Biochemist: The target is methylmalonyl-CoA epimerase, from an unclassified Candidatus Aminicenantes bacterium, and the binder is a nanobody.
Target sequence: MSRIKGLDHIAVAVRDLEEALKIWQEKLGLILEKVEEVESEGIKVAHLRTPEGFTIELMTPLVSGSSLEKFLAQKGEGLHHLCFEVEDIDQWEEDLTSRGISFLPGYPKAGSRQTIIAFVHPRSMTGVLVEFAQPKGSK
Starting nanobody sequence: EVQLVESGGGLVQPGGSLRLSCVGSGRFPLYDYYGWYRQAPGQEPEFLARISDDGSTEYADSVKGRFTISRDLAKSTVYLQMDYLKPEDTAVYYCNADTPYFINDAWGQGTQVTVSS

Folding the sequences together gives this model.
């Protein structure tokens, strides 16, 4: 049975990544580790690190019409999702399905930082969009 | 794997009424917004109505007071009640389901509505 290994990251939706970096990196002092384009999700992501090594992701739309662009239009900027690391995402899908929780359609698929990812709708998670990520090469 | 199927279109005289249905299958409850659009030959698609998961509604000015969107989530069905139909309402009508959470919109294949004397 696959289980959550830990909290992998927290993601924030932003309209302008460079302006958001002035806040999160310059004013707050987080360390910018990497900027990455995630074609499978249509997003551009800045990975920021806390002093203890925890990841904050700032996400902005890469393409017109993307789900993240719709999120920003409907919900505004702010907290987007929590992500938990799992060892075996296919086994995790089976386990969650047996408990009445389904991945969103089209998942699992490739994500940022060499991962395989899936999302669960907020209605199944008390109003929080939750991601699960398996590092590639895991298992 | 969400499929949307529209029905209820047809030929109707000016001033008449039709009720369109859109039945969803698969993971239909995973969407947050349900809506109707139409497209007449040679024209751009036109938004008509949307109903949110919380029941709130939005209508295009061209149909306010004549069209009513509703839903029955237990049946995975969205409805468009169309009253006082005019020849200008002639178009193919499409059902849409949408969410801001990293999945594609779902669209039906359309149902023809023809308003003619």

Structural biologist: One caution covers everything here: the structures are computed models, and every effect on binding is a prediction read from them, not a measurement.

Biochemist: The first round makes one change to that starting design, F102→Q. I need a binder at least as good as the template. Is this one predicted to clear that bar?

Structural biologist: Yes, it is predicted to match it, without surpassing it, so the template keeps F102. Numbering here simply runs along each chain. F102 sits in CDR3, where its ring lies against the target's H80, Y107 and F119 and its backbone hydrogen-bonds to the target's S67. Q102 gives up those contacts, rests on the target's P105 instead, and has its backbone bond to K70. The likely reading is that the new contacts roughly pay for the lost aromatic ones.

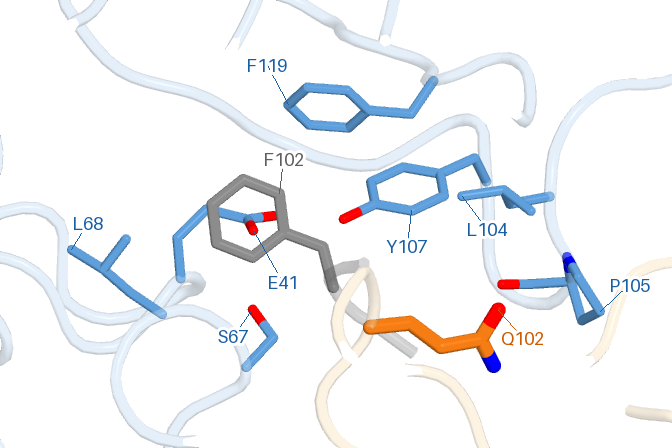
Close-up of F102→Q, with the old side chain in gray, the new one in orange and the target's residues in blue, among them S67, P105, Y107 and F119. Here and below, any dashes link polar atoms that lie close in one sampled model; the text goes by what most predictions agree on, which may be fewer bonds.

Biochemist: Next is the neighbouring CDR3 residue, Y101→P. Describe the expected binding consequence.

Structural biologist: Decline. The template is unchanged. Y101 lies against four target residues: F71 on a helix, H121 and L129 in loops, and P122 at the start of another helix. With P101 the model no longer places this residue reliably against the target. Proline is smaller and has no aromatic ring, so it probably can't cover that mostly greasy patch as tyrosine does.

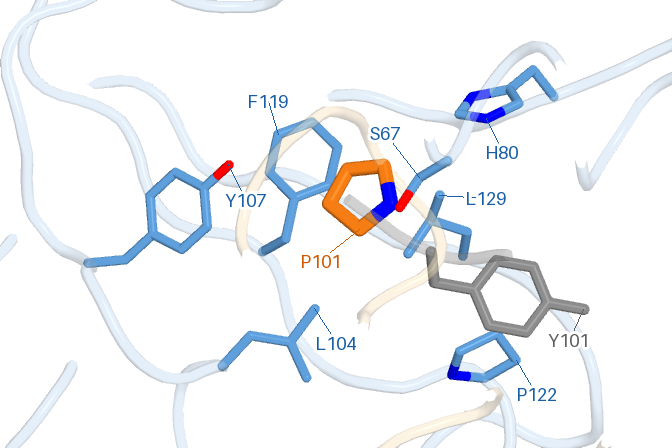
Close-up of Y101→P, with the target's F119, P122 and L129 among the residues drawn.

Biochemist: This round pairs a CDR1 change, Y33→N, with Y101→H in CDR3. Would the double variant be expected to bind less well than the template?

Structural biologist: Yes, less well, by prediction, and neither change is kept. Y33 both touches and hydrogen-bonds to the target's Q74, while Y101 covers F71, H121, P122 and L129. Neither N33 nor H101 gets a dependable placement in the model. Both replacements are smaller and more polar than tyrosine, which may cost contact area, but the round can't say which one does the harm.

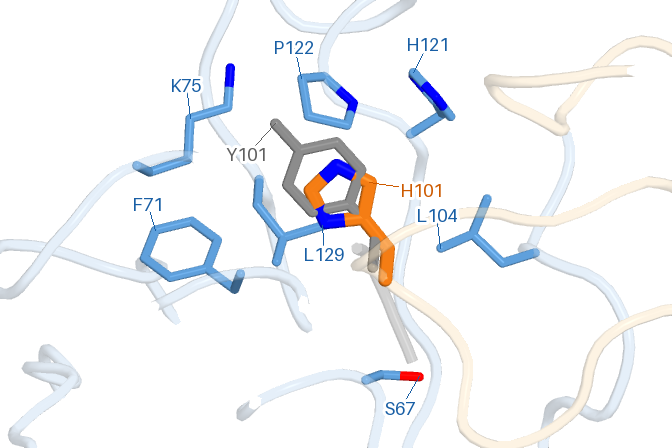
Close-up of Y101→H, with the target's F71, H121, P122 and L129 among the residues drawn.

Biochemist: Another pair, both in CDR3: Y101→W with F102→D. Is it predicted to bind better or worse than the template?

Structural biologist: Worse than the template, which stays as it was. Y101 and F102 are the two aromatic residues that cover F71, H121, P122 and L129 on one side and H80, Y107 and F119 on the other. The model is unsure where both replacements go. Tryptophan keeps an aromatic ring at 101, whereas aspartate puts a negative charge where a greasy ring had been. That looks like a poor trade, but the changes came together, so the blame stays open.

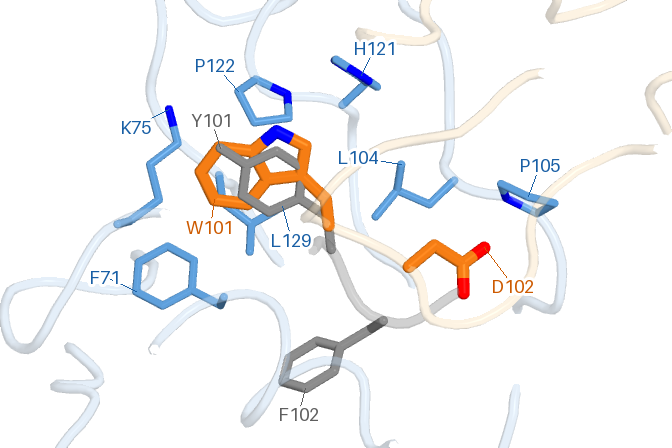
Close-up of Y101→W and F102→D, with the target's F71, H121, P122 and L129 among the residues drawn.

Biochemist: Now CDR2, with D53→Y alone. Does it clear the template's bar?

Structural biologist: Yes, and it is predicted to surpass it, so Y53 joins the template. D53 forms a salt bridge with the target's R123. Y53 gives that up and lays its side chain against the same arginine. The binder's D32, in CDR1, already pairs with R123 in the starting model, so a second acid may add less than a broad aromatic surface does. Elsewhere, F102 picks up the target's M59 and I103 picks up Y107.

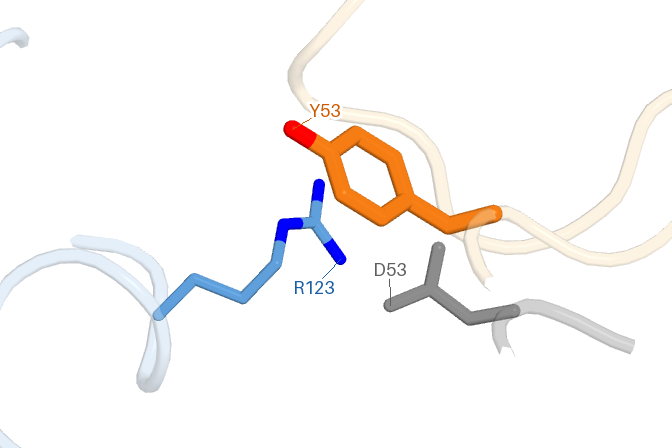
Close-up of D53→Y beside the target's R123.

Biochemist: With Y53 in place, three changes arrive at once: L30→F and Y31→A in CDR1, and I103→T in CDR3. A verdict on the predicted consequence?

Structural biologist: Decline. None of the three is carried forward. In the template, L30 rests on the target's L104 and P105, Y31 touches P105 and hydrogen-bonds through its backbone to R123, and I103 lies against L104, P105 and Y107. All three converge on the same target loop, and the model can't settle any of the replacements there. Two of them, alanine and threonine, offer less greasy surface, which may matter, but the round doesn't separate the three.

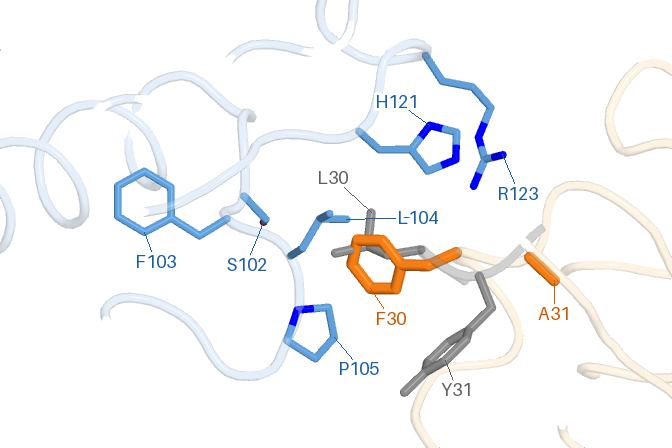
Close-up of L30→F and Y31→A, with the target's L104, P105, H121 and R123 among the residues drawn.

Biochemist: Staying in CDR1, P29→F on its own. Would it be expected to bind less well than the template?

Structural biologist: Yes, less well, according to the prediction, so P29 stays. Its one listed contact is a backbone hydrogen bond to the target's R123, and F29 keeps it. The losses are around it: the binder's V2 and Y31 both come off P105, and R27 loses its salt bridge with the target's E93. A plausible cause is that the bulkier phenylalanine disturbs its neighbours while touching nothing useful itself.

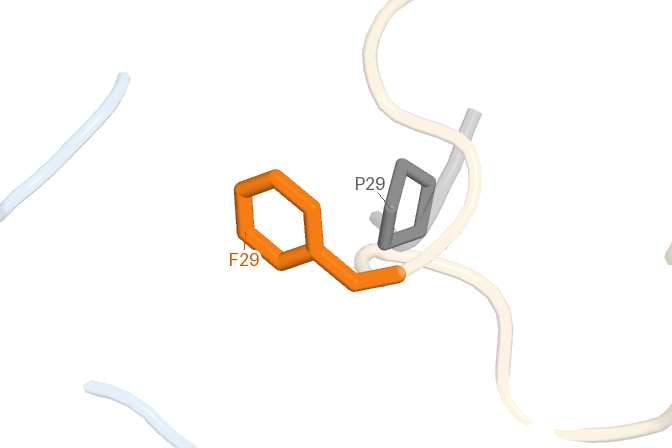
Close-up of P29→F, where no target residue is close enough to be drawn.

Biochemist: Back to CDR3 for a pair, Y101→S and F102→T. Better or worse than the template, by prediction?

Structural biologist: Worse, and by a large margin. The template keeps both aromatics. Y101 still covers F71, H121, P122 and L129. F102 now reaches the target's E41, I43, M59, H80 and F119, with its backbone bonded to S67 and Y107. Neither small replacement finds a trustworthy position. Swapping two large rings for two short, polar side chains probably strips away much of the buried surface, though the two effects can't be told apart.

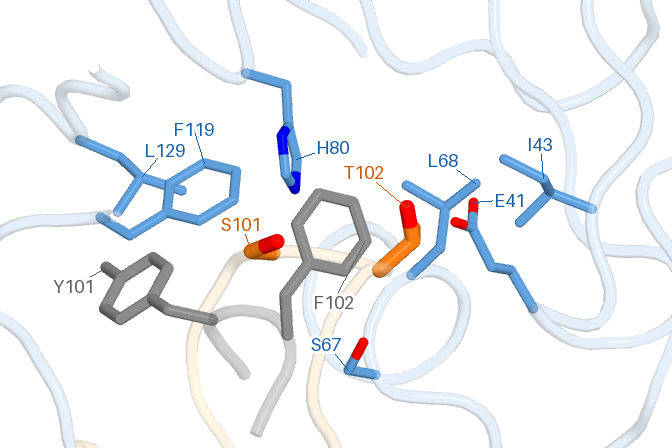
Close-up of Y101→S and F102→T, with the target's I43, H80, F119 and L129 among the residues drawn.

Biochemist: L30→G, alone in CDR1. Does it clear the bar?

Structural biologist: No, it is predicted to fall short, and L30 remains. Leucine's side chain sits against the target's L104 and P105. Glycine has no side chain to do that, and gains only a backbone hydrogen bond to R123. The change also spreads: R27 loses its hydrogen bond to the backbone of F103, and Y33 loses its contacts with Q74. The missing greasy side chain is the simplest explanation.

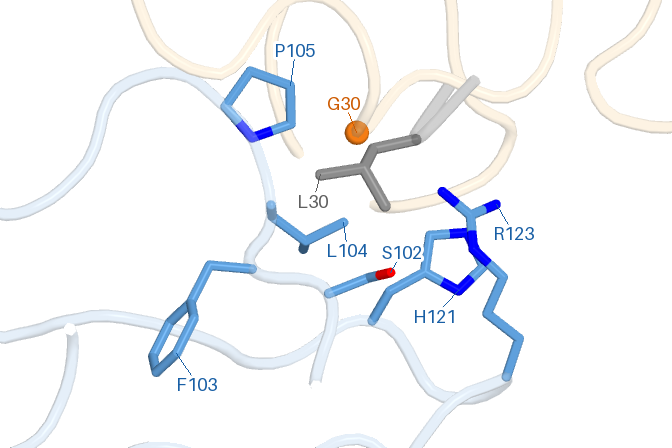
Close-up of L30→G, with the target's L104, P105, H121 and R123 among the residues drawn.

Biochemist: P100→A in CDR3. A verdict on the expected consequence?

Structural biologist: Decline, and a large one in the prediction. P100 stays. It lies against three residues along one target helix, K70, F71 and Q74. A100 has no reliable placement there. Alanine is smaller and lacks proline's stiffness, so it probably fills the space less well and holds the loop less firmly.

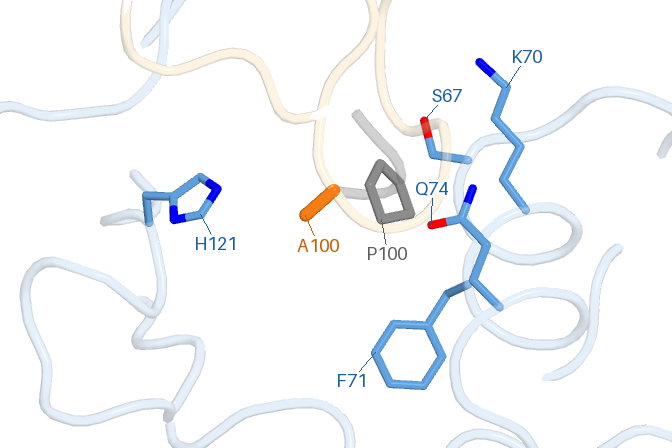
Close-up of P100→A, laid onto the earlier design's pose, with the target's K70, F71 and Q74 among the residues drawn.

Biochemist: Position 102 again, this time F102→V. Would it be predicted to bind less well than the template?

Structural biologist: No, it is predicted to bind better, so V102 goes into the template. On paper it loses a lot: F102's contacts with E41, I43, M59, H80 and F119, and its backbone bonds to S67 and Y107. V102 touches only L104 and Y107. Its neighbours shift too. Y101 adds L104, L30 adds a backbone hydrogen bond to R123, and I103 leaves L104, P105 and Y107 for E41. Perhaps a smaller but still greasy side chain lets the loop settle better, but the contacts alone don't account for the gain.

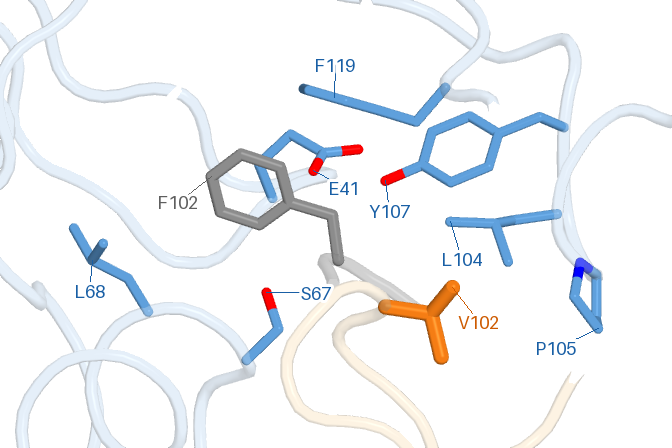
Close-up of F102→V, with the target's E41, L104, Y107 and F119 among the residues drawn.

Biochemist: On that template, three CDR3 changes together: P100→I, Y101→W and I103→P. Better or worse, by prediction?

Structural biologist: Better than the template, and all three are carried forward. I100 keeps P100's contacts with K70, F71 and Q74 and adds K75. W101 holds on to F71, H121, P122 and L129, trading L104 for K75. P103 still touches E41. Nearby, V102 gains F119, and N104 now touches P105 and hydrogen-bonds to its backbone. Against that, Y33 no longer rests on Q74, and D105 loses a salt bridge with K70. Larger greasy side chains at 100 and 101 may help, but the three changes share the credit.

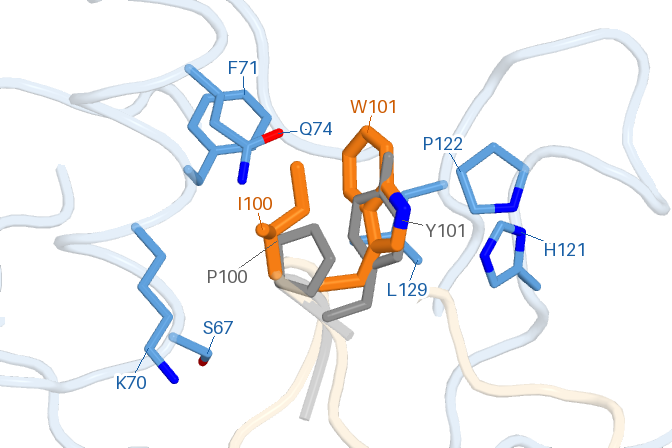
Close-up of P100→I and Y101→W, with the target's K70, F71, H121, P122 and L129 among the residues drawn.

Biochemist: Further along CDR3, N104→A with D105→E. Does the pair clear the bar?

Structural biologist: Yes, and it is predicted to surpass it, so A104 and E105 both enter the template. The contacts don't explain why. A104 still touches P105 but loses N104's hydrogen bond to that residue's backbone. D105 has no steady contact with the target, and E105 only grazes K70. L30 even comes away from P105. The gain is predicted for the pair, with its source unclear.

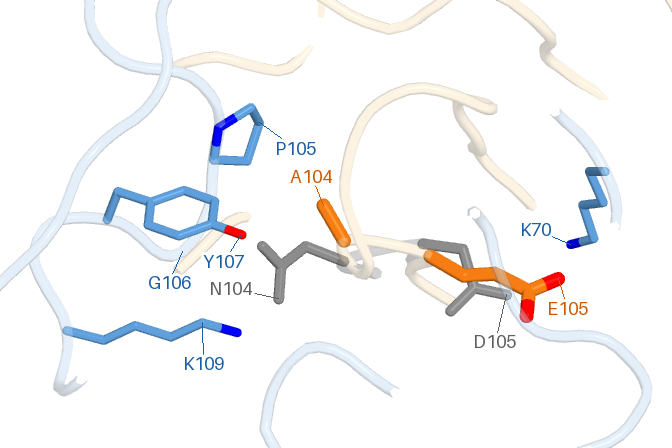
Close-up of N104→A and D105→E, with the target's K70, P105, Y107 and K109 among the residues drawn.

Biochemist: Position 104 once more, A104→R. One word?

Structural biologist: Decline, by prediction, and A104 stays. That may surprise, because R104 gains contacts: a salt bridge with the target's E41, a hydrogen bond to Y107, and touches on both P105 and Y107. It also brings its positive charge close to the target's K109. That repulsion may offset the gains, though the contact list doesn't prove it.

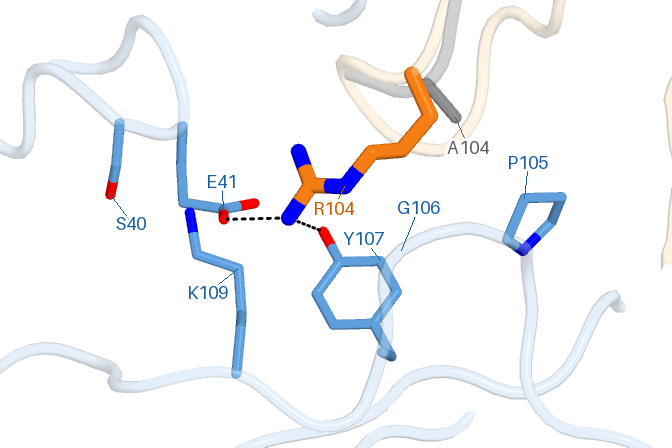
Close-up of A104→R, with the target's E41, P105, Y107 and K109 among the residues drawn.

Biochemist: In CDR1, R27→Y. Would it be expected to bind less well than the template?

Structural biologist: Yes, less well, in the prediction, so R27 stays. This arginine does a great deal: a salt bridge with the target's E93, hydrogen bonds to the backbone of F103, L104 and Y107, and contact with F103 and P105. Y27 keeps no steady contact at all, and the only gain is a backbone hydrogen bond from P29 to R123. Tyrosine carries no positive charge to pair with E93, which probably explains part of the loss.

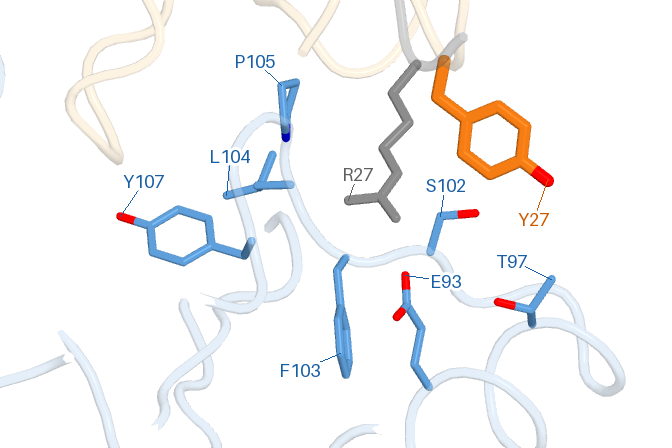
Close-up of R27→Y, with the target's E93, F103, L104, P105 and Y107 among the residues drawn.

Biochemist: D98→M, at the start of the CDR3 contacts. Better or worse than the template, by prediction?

Structural biologist: Worse, by a large margin, and D98 is kept. Its one contact is a salt bridge with the target's K70. Methionine is uncharged and can't replace that, and the model finds no dependable position for it. Losing the charge pair is the likeliest reason.

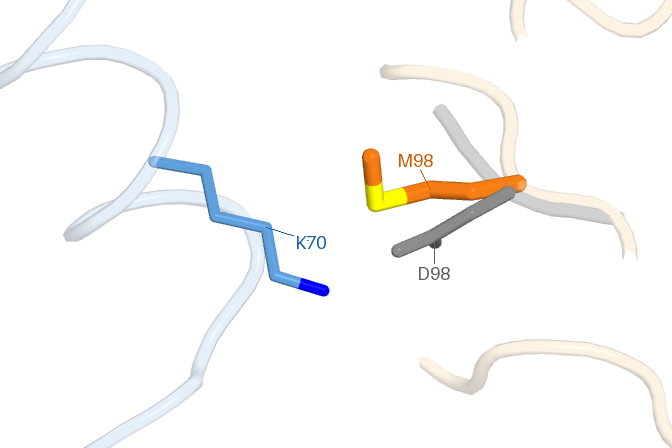
Close-up of D98→M, laid onto the earlier design's pose, beside the target's K70.

Biochemist: Three changes together: Y31→Q in CDR1, with V102→L and P103→F in CDR3. Does this variant clear the bar?

Structural biologist: No, it is predicted to fall far short, and the template is unchanged. Y31 touches P105 and bonds through its backbone to R123, V102 lies against L104, Y107 and F119, and P103 touches E41. None of the replacements is placed with any certainty. Leucine and phenylalanine are both bulkier than what they replace, so crowding is possible, but the round can't single out a culprit.

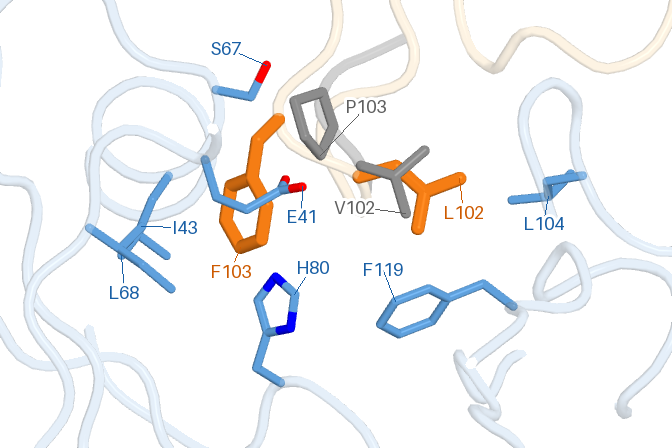
Close-up of V102→L and P103→F, with the target's E41, L104 and F119 among the residues drawn.

Biochemist: Which design stands as the best overall, then?

Structural biologist: The template as it left the N104→A and D105→E round. It carries D53→Y, P100→I, Y101→W, F102→V, I103→P, N104→A and D105→E. It is predicted to bind far better than the starting design, and the model is confident of its interface.
Final nanobody sequence: EVQLVESGGGLVQPGGSLRLSCVGSGRFPLYDYYGWYRQAPGQEPEFLARISYDGSTEYADSVKGRFTISRDLAKSTVYLQMDYLKPEDTAVYYCNADTIWVPAEAWGQGTQVTVSS

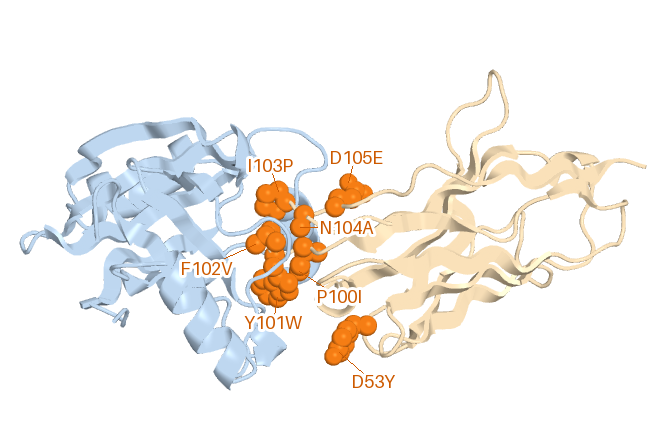
The whole final complex, with the target in pale blue, the binder in pale orange and the side chains that differ from the start shown as orange spheres.

Biochemist: So what does this target want from a binder?

Structural biologist: The predictions favor charge at a few fixed points and greasy or aromatic surface between them. In CDR1, keep a positive charge at 27 for E93 and the loop from F103 to Y107, and a greasy side chain at 30 for L104. Leave the compact P29 alone. D32 pairs with R123 and was never varied. Y31 and Y33 make useful contacts, but they were changed only alongside other residues, so their own worth is unsettled. In CDR2, an aromatic at 53 against R123 is favored over an acid.

In CDR3, hold the acid at 98 for K70. Position 100 wants a side chain that fills space along the helix from K70 to K75: proline and isoleucine both appear in good designs, and alanine does badly. Position 101 wants a large aromatic over F71, H121, P122 and L129. Tyrosine serves, and tryptophan does well in the winning trio, though not when paired with F102→D. At 102, valine is favored over phenylalanine, which glutamine only matches. Threonine, aspartate and leucine appear there only in losing combinations.

Proline at 103 and alanine at 104 come from winning combinations, so their separate value is uncertain, as is that of glutamate at 105. What to avoid is clearer: losing the charges at 27 or 98, shrinking 30 or 100, and adding a positive charge at 104, near K109. More contacts don't guarantee a better prediction, as A104→R shows.